Nanobody swaps at the surface of YoeB

The target is endoribonuclease YoeB from Oribacterium sinus.

Target sequence: MYELKFTKQASKDYKKALQSNLKDIFEKILDELEQNPYQPPTEKLLGYPIPTFSKRVNIKHRIVYNVDNENNVVKILSMWSHYETI

Starting nanobody, numbered sequentially along the chain: QVQLQESGGGLVQAGGSLRLSCAASGNISSFVSSGWYRQAPGKEREFVASILLAGRTDYADSVKGRFTISRDNAKNTVYLQMNSLKPEDTAVYYCAVSKSYRALSASQADYWGQGTQVTVSS

All structures and changes in binding described here come from prediction, not from measurement.

1. The mutant S100T+R102V+Q108R is a far poorer predicted binder than the starting design, which remains the incumbent. In the original CDR3, S100 hydrogen-bonds to target E3, Q108 rests against that same glutamate, and R102 forms a salt bridge with target E34. Valine cannot keep such a bridge, but the mutant has no reliable placement on the target, and no single swap can be blamed.

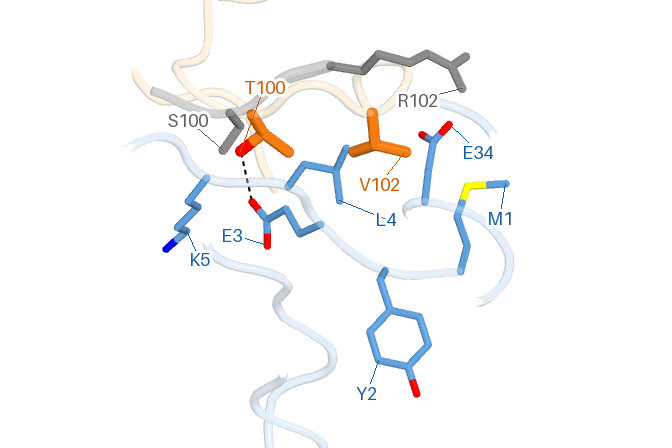
S100T+R102V near target E3 and E34, with old side chains in gray, new ones in orange and target residues in blue. These views use one predicted model apiece and draw its polar contacts as dashes; only those that persist from model to model count as bonds in the text.

2. With S107A, computed binding stays about level. Neither serine nor alanine at this CDR3 position makes a lasting contact with the target, so the hydroxyl appears dispensable. The swap is not kept.

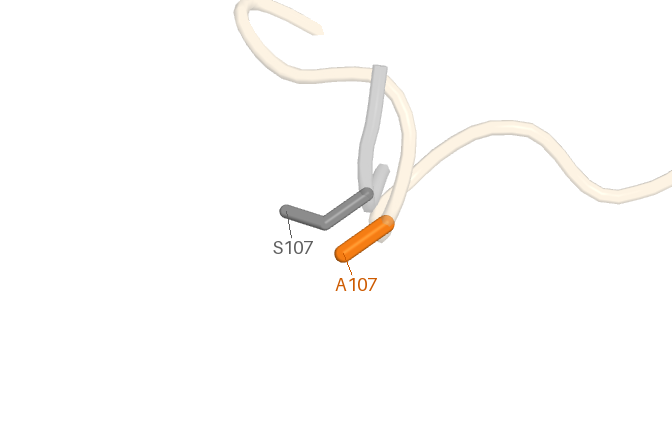
S107A, with no target residue near enough to be drawn.

3. K99R leaves the modelled interaction essentially unchanged, and the incumbent stays. This CDR3 residue pairs its backbone with that of target F6, through a hydrogen bond that both lysine and arginine keep. Arginine brings its positive charge close to target K5, at no evident net cost.

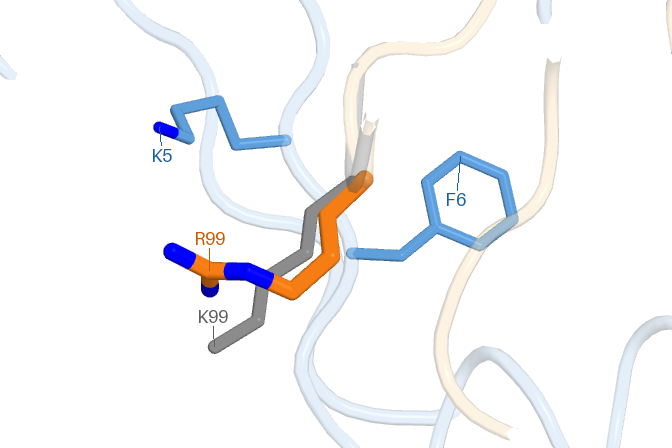
K99R beside target K5 and F6.

4. N27R+L53V+Y101N is much less likely to bind, by the model, and is dropped. Binder N27 in CDR1 has no stable contact, while L53 in CDR2 lies against target Y14 and K15. Binder Y101 in CDR3 nestles among target L4, F6, E27 and L30 and hydrogen-bonds to E27 and D31. Losing that ring is a plausible cause, though three swaps come together and the mutant cannot be placed with confidence.

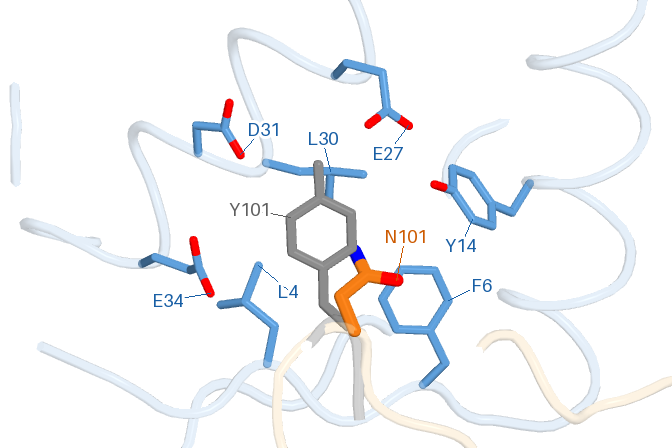
Y101N overlaid on the incumbent's pose, among target L4, F6, E27, L30 and D31.

5. Under A54W+Y101M, the modelled interface deteriorates sharply, and the incumbent stands. The small A54 of CDR2 fits against target L18 and E27, where tryptophan may be too bulky. Methionine at binder position 101 offers hydrophobic surface but lacks tyrosine's ring and hydroxyl. Either could matter, and no dependable pose emerges to tell them apart.

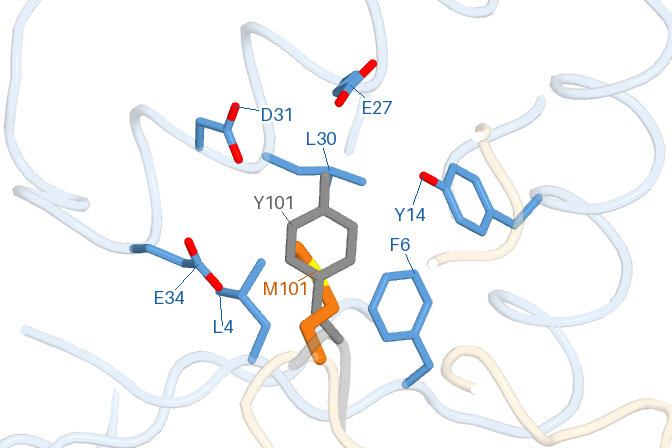
Y101M with target L4, F6, E27, L30 and D31.

6. Computed binding goes down with K99Y+R102T+D110E, so these CDR3 swaps are discarded. Binder Y99 keeps the backbone bond and adds packing against target F6, K8 and S11. However, T102 makes a hydrogen bond to target E34 where arginine made a salt bridge, and E110 loses aspartate's bridge to target K5. Among other shifts, binder S30 loses its backbone bond to target S11. The extra packing seemingly fails to repay the polar losses.

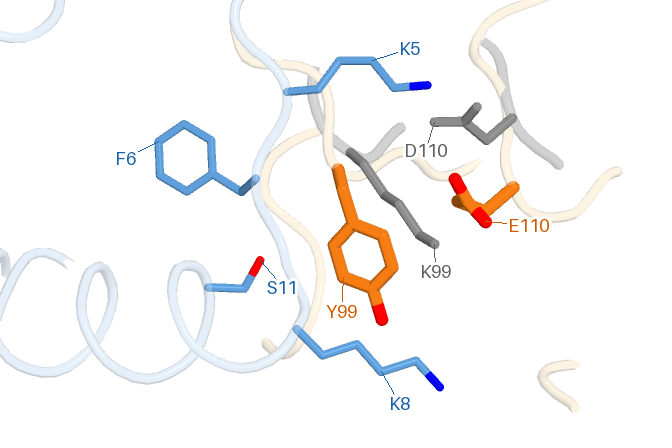
K99Y+D110E near target K5, F6, K8 and S11.

7. V32L+L53Q+Y101H makes the modelled interaction much weaker and is not retained. In the incumbent, V32 of CDR1 sits against target F6, S11 and Y14, and binder L53 and Y101 cover neighbouring surface. The mutant reshapes the first side chain and makes the other two more polar, which may spoil the hydrophobic fit. Its pose is too uncertain to show new contacts.

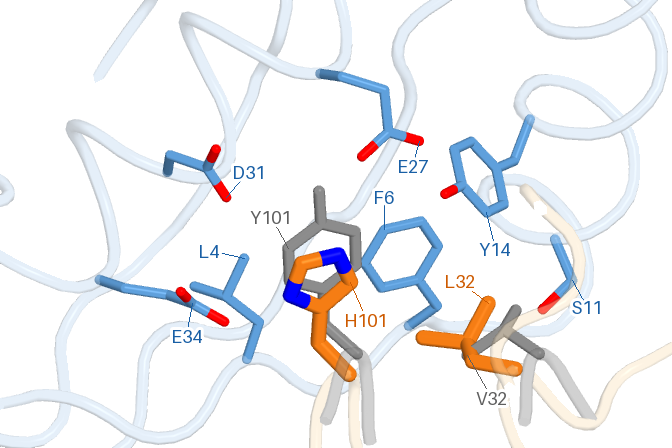
V32L+Y101H with target F6, S11, Y14, E27 and D31.

8. S29D+S100R+D110K gives a much poorer predicted binder, leaving the incumbent in place. In CDR1, D29 replaces a backbone hydrogen bond to target K15 with a salt bridge, and binder R100 forms another with target E3. Binder K110, however, loses the bridge to target K5. That charge reversal or the bulk of R100 may be responsible; new salt bridges evidently guarantee no gain.

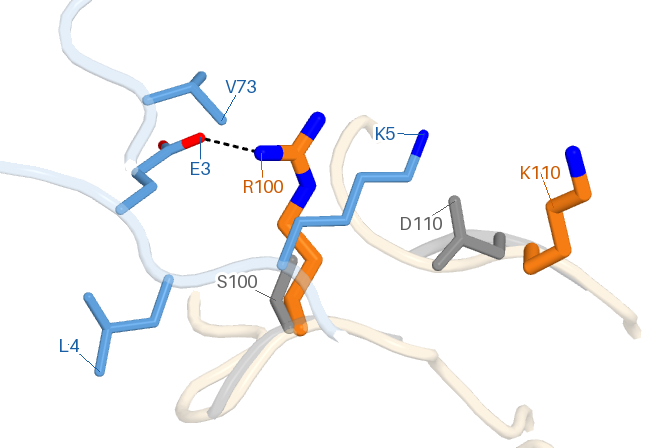
S100R+D110K near target E3, L4 and K5.

9. S100D alone sends computed binding steeply down and is rejected. The binder's serine touches and hydrogen-bonds to target E3. Aspartate instead packs against target K5 and forms a salt bridge with it, but also sets a negative charge beside E3. Repulsion and the lost hydrogen bond probably outweigh the new pairing.

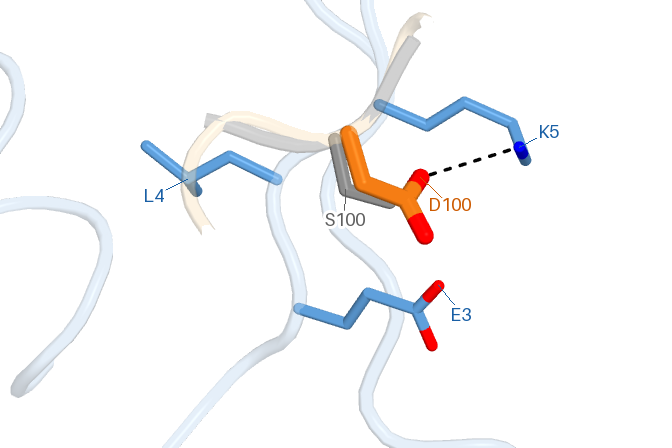
S100D beside target E3, L4 and K5.

10. With V32I+K99V, the modelled interface improves, and this mutant becomes the incumbent. Binder I32 meets target F6, S11 and Y14 as valine did, with an extra carbon to fill space. Binder V99 keeps the backbone bond to target F6 and now leans on target K5. Valine suits strand-like pairing and removes a positive charge near that lysine, although either swap could account for the gain.

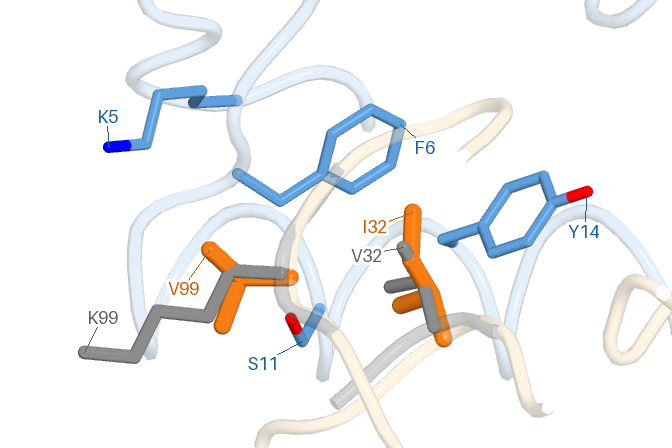
V32I+K99V with target K5, F6, S11 and Y14.

11. S30H is about as likely to bind as the new incumbent, by the model, and is not adopted. This CDR1 position keeps its backbone hydrogen bond to target S11, and histidine adds contact with target K8. Touching a flexible lysine apparently contributes little here.

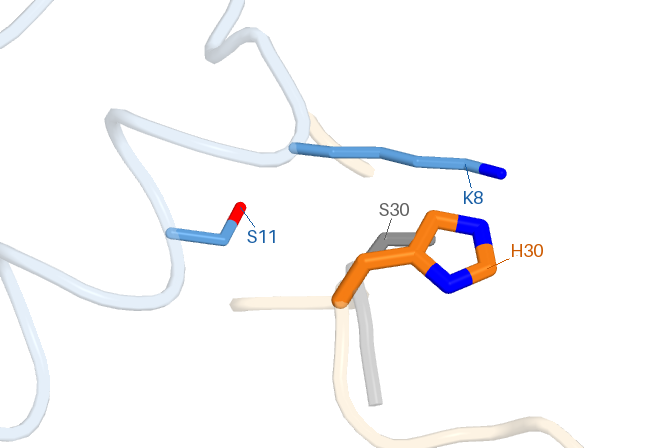
S30H beside target K8 and S11.

12. L52R+Y101G leaves computed binding roughly where it was, so the incumbent holds. Glycine gives up the tyrosine's extensive contacts and only grazes target L4. In CDR2, where L52 merely brushed target Y14 and E27, R52 forms a salt bridge with target E34. The binder also shifts, so that its S100 and R102 take over the backbone bonds to target F6 and L4. This rearrangement may compensate for the missing ring.

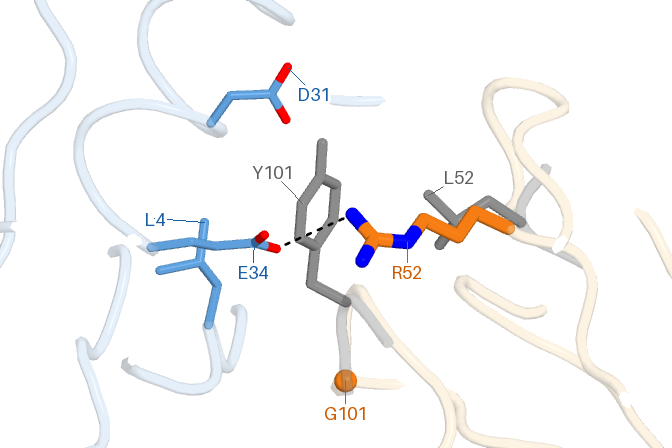
L52R+Y101G near target L4, D31 and E34, with the incumbent overlaid on the mutant's pose.

13. S29D on its own makes no appreciable difference to the modelled interaction and is set aside. Binder D29 keeps serine's backbone bond to target K15, without the salt bridge seen in mutant 8. The loss there thus more likely came from the other swaps, though the background has since changed.

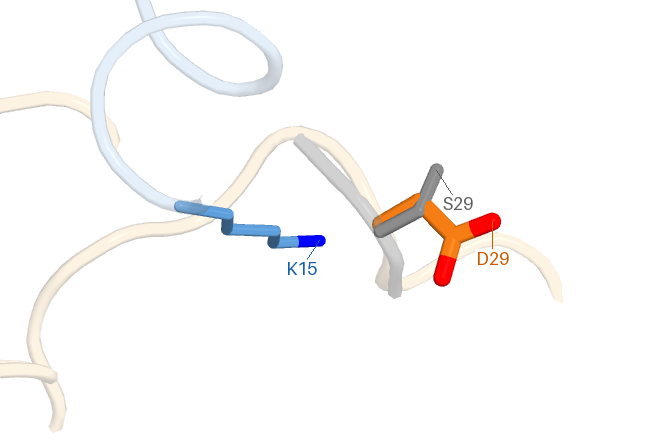
S29D beside target K15.

14. A103L yields a better predicted binder and is carried forward. Neither alanine nor leucine at this CDR3 position holds a steady contact with the target, so the contacts do not explain the gain.

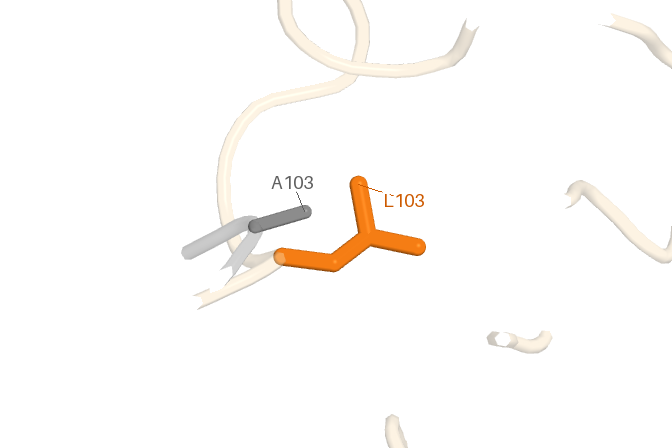
A103L, with no target residue within drawing range.

15. The modelled interaction gets stronger with L52R+D58Y+L104T, which takes over as incumbent. Where leucine made only glancing contact, binder R52 forms salt bridges with target E27 and D31, one helical turn apart. Binder A54 gains a backbone bond to target K23, and both A54 and Y101 gain packing against target E27, while binder L53 loses touch with target L18. Positions 58 in CDR2 and 104 in CDR3 make no stable contact before or after. Arginine meeting an acidic patch is an appealing explanation, but no mutant isolates it.

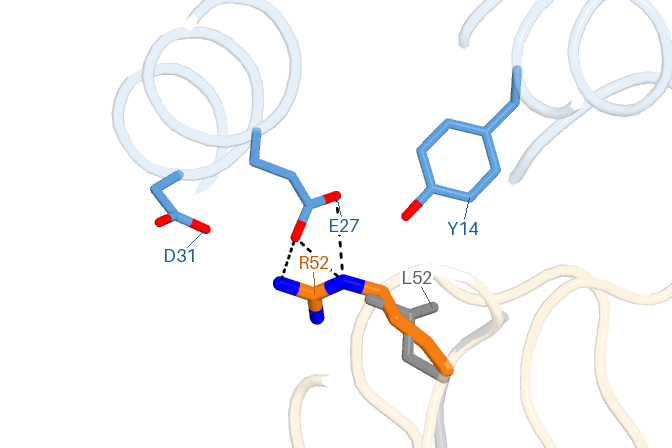
L52R with target Y14, E27 and D31.

16. I32L drives computed binding far down, and the incumbent keeps its isoleucine. Leucine still touches target F6, S11 and Y14, and binder L53 regains target L18. However, binder A54 loses its hold on target K23 and E27, and binder Y101 no longer packs against target D31. Valine and isoleucine both branch next to the backbone, whereas leucine branches further out, so its shape may nudge the surrounding loops out of position.

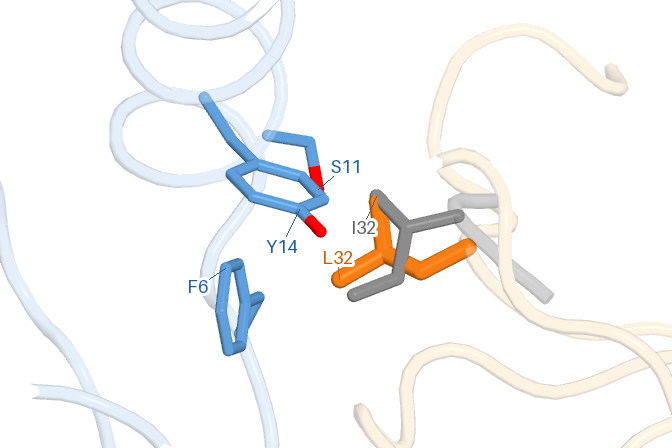
I32L with target F6, S11 and Y14.

The best design overall is mutant 15, which carries V32I+L52R+D58Y+K99V+A103L+L104T. It is a far better predicted binder than the starting nanobody, and its interface is modelled with confidence.

Final sequence: QVQLQESGGGLVQAGGSLRLSCAASGNISSFISSGWYRQAPGKEREFVASIRLAGRTYYADSVKGRFTISRDNAKNTVYLQMNSLKPEDTAVYYCAVSVSYRLTSASQADYWGQGTQVTVSS

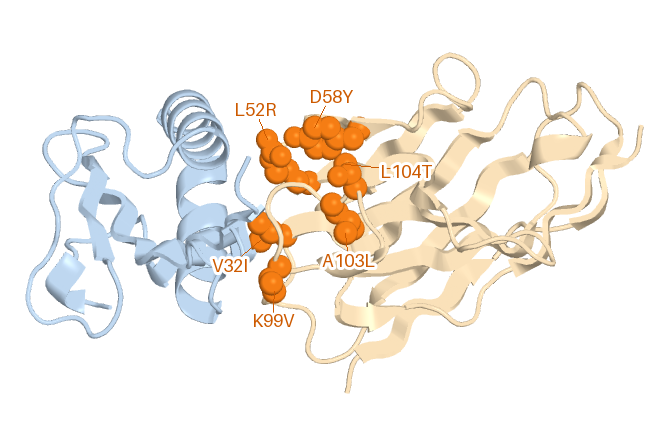
The final complex, with the target pale blue, the binder pale orange and the side chains that differ from the start as orange spheres.

Against this target, the predictions favor a CDR3 that pairs with the N-terminal strand, with binder positions 99 and 101 bonding to the backbone of target F6 and L4. Valine suits position 99, and a small, neutral hydrogen-bonding serine suits position 100, beside target E3. Tyrosine at binder position 101 links hydrophobic packing to hydrogen bonds with target E27 and D31. Around it, the favored design sets arginines at 52, 56 and 102 against the acidic helix face of target E27, D31 and E34. It also has a beta-branched hydrophobic residue at 32, leucine at 53, a small residue at 54 and, for reasons the contacts leave open, leucine at 103.

The predictions argue most directly against leucine at binder position 32 and aspartate at 100. Replacing binder Y101, R102 or D110 also looks risky, although that evidence comes only from combined swaps, and one mutant lacking Y101 holds level in a shifted pose.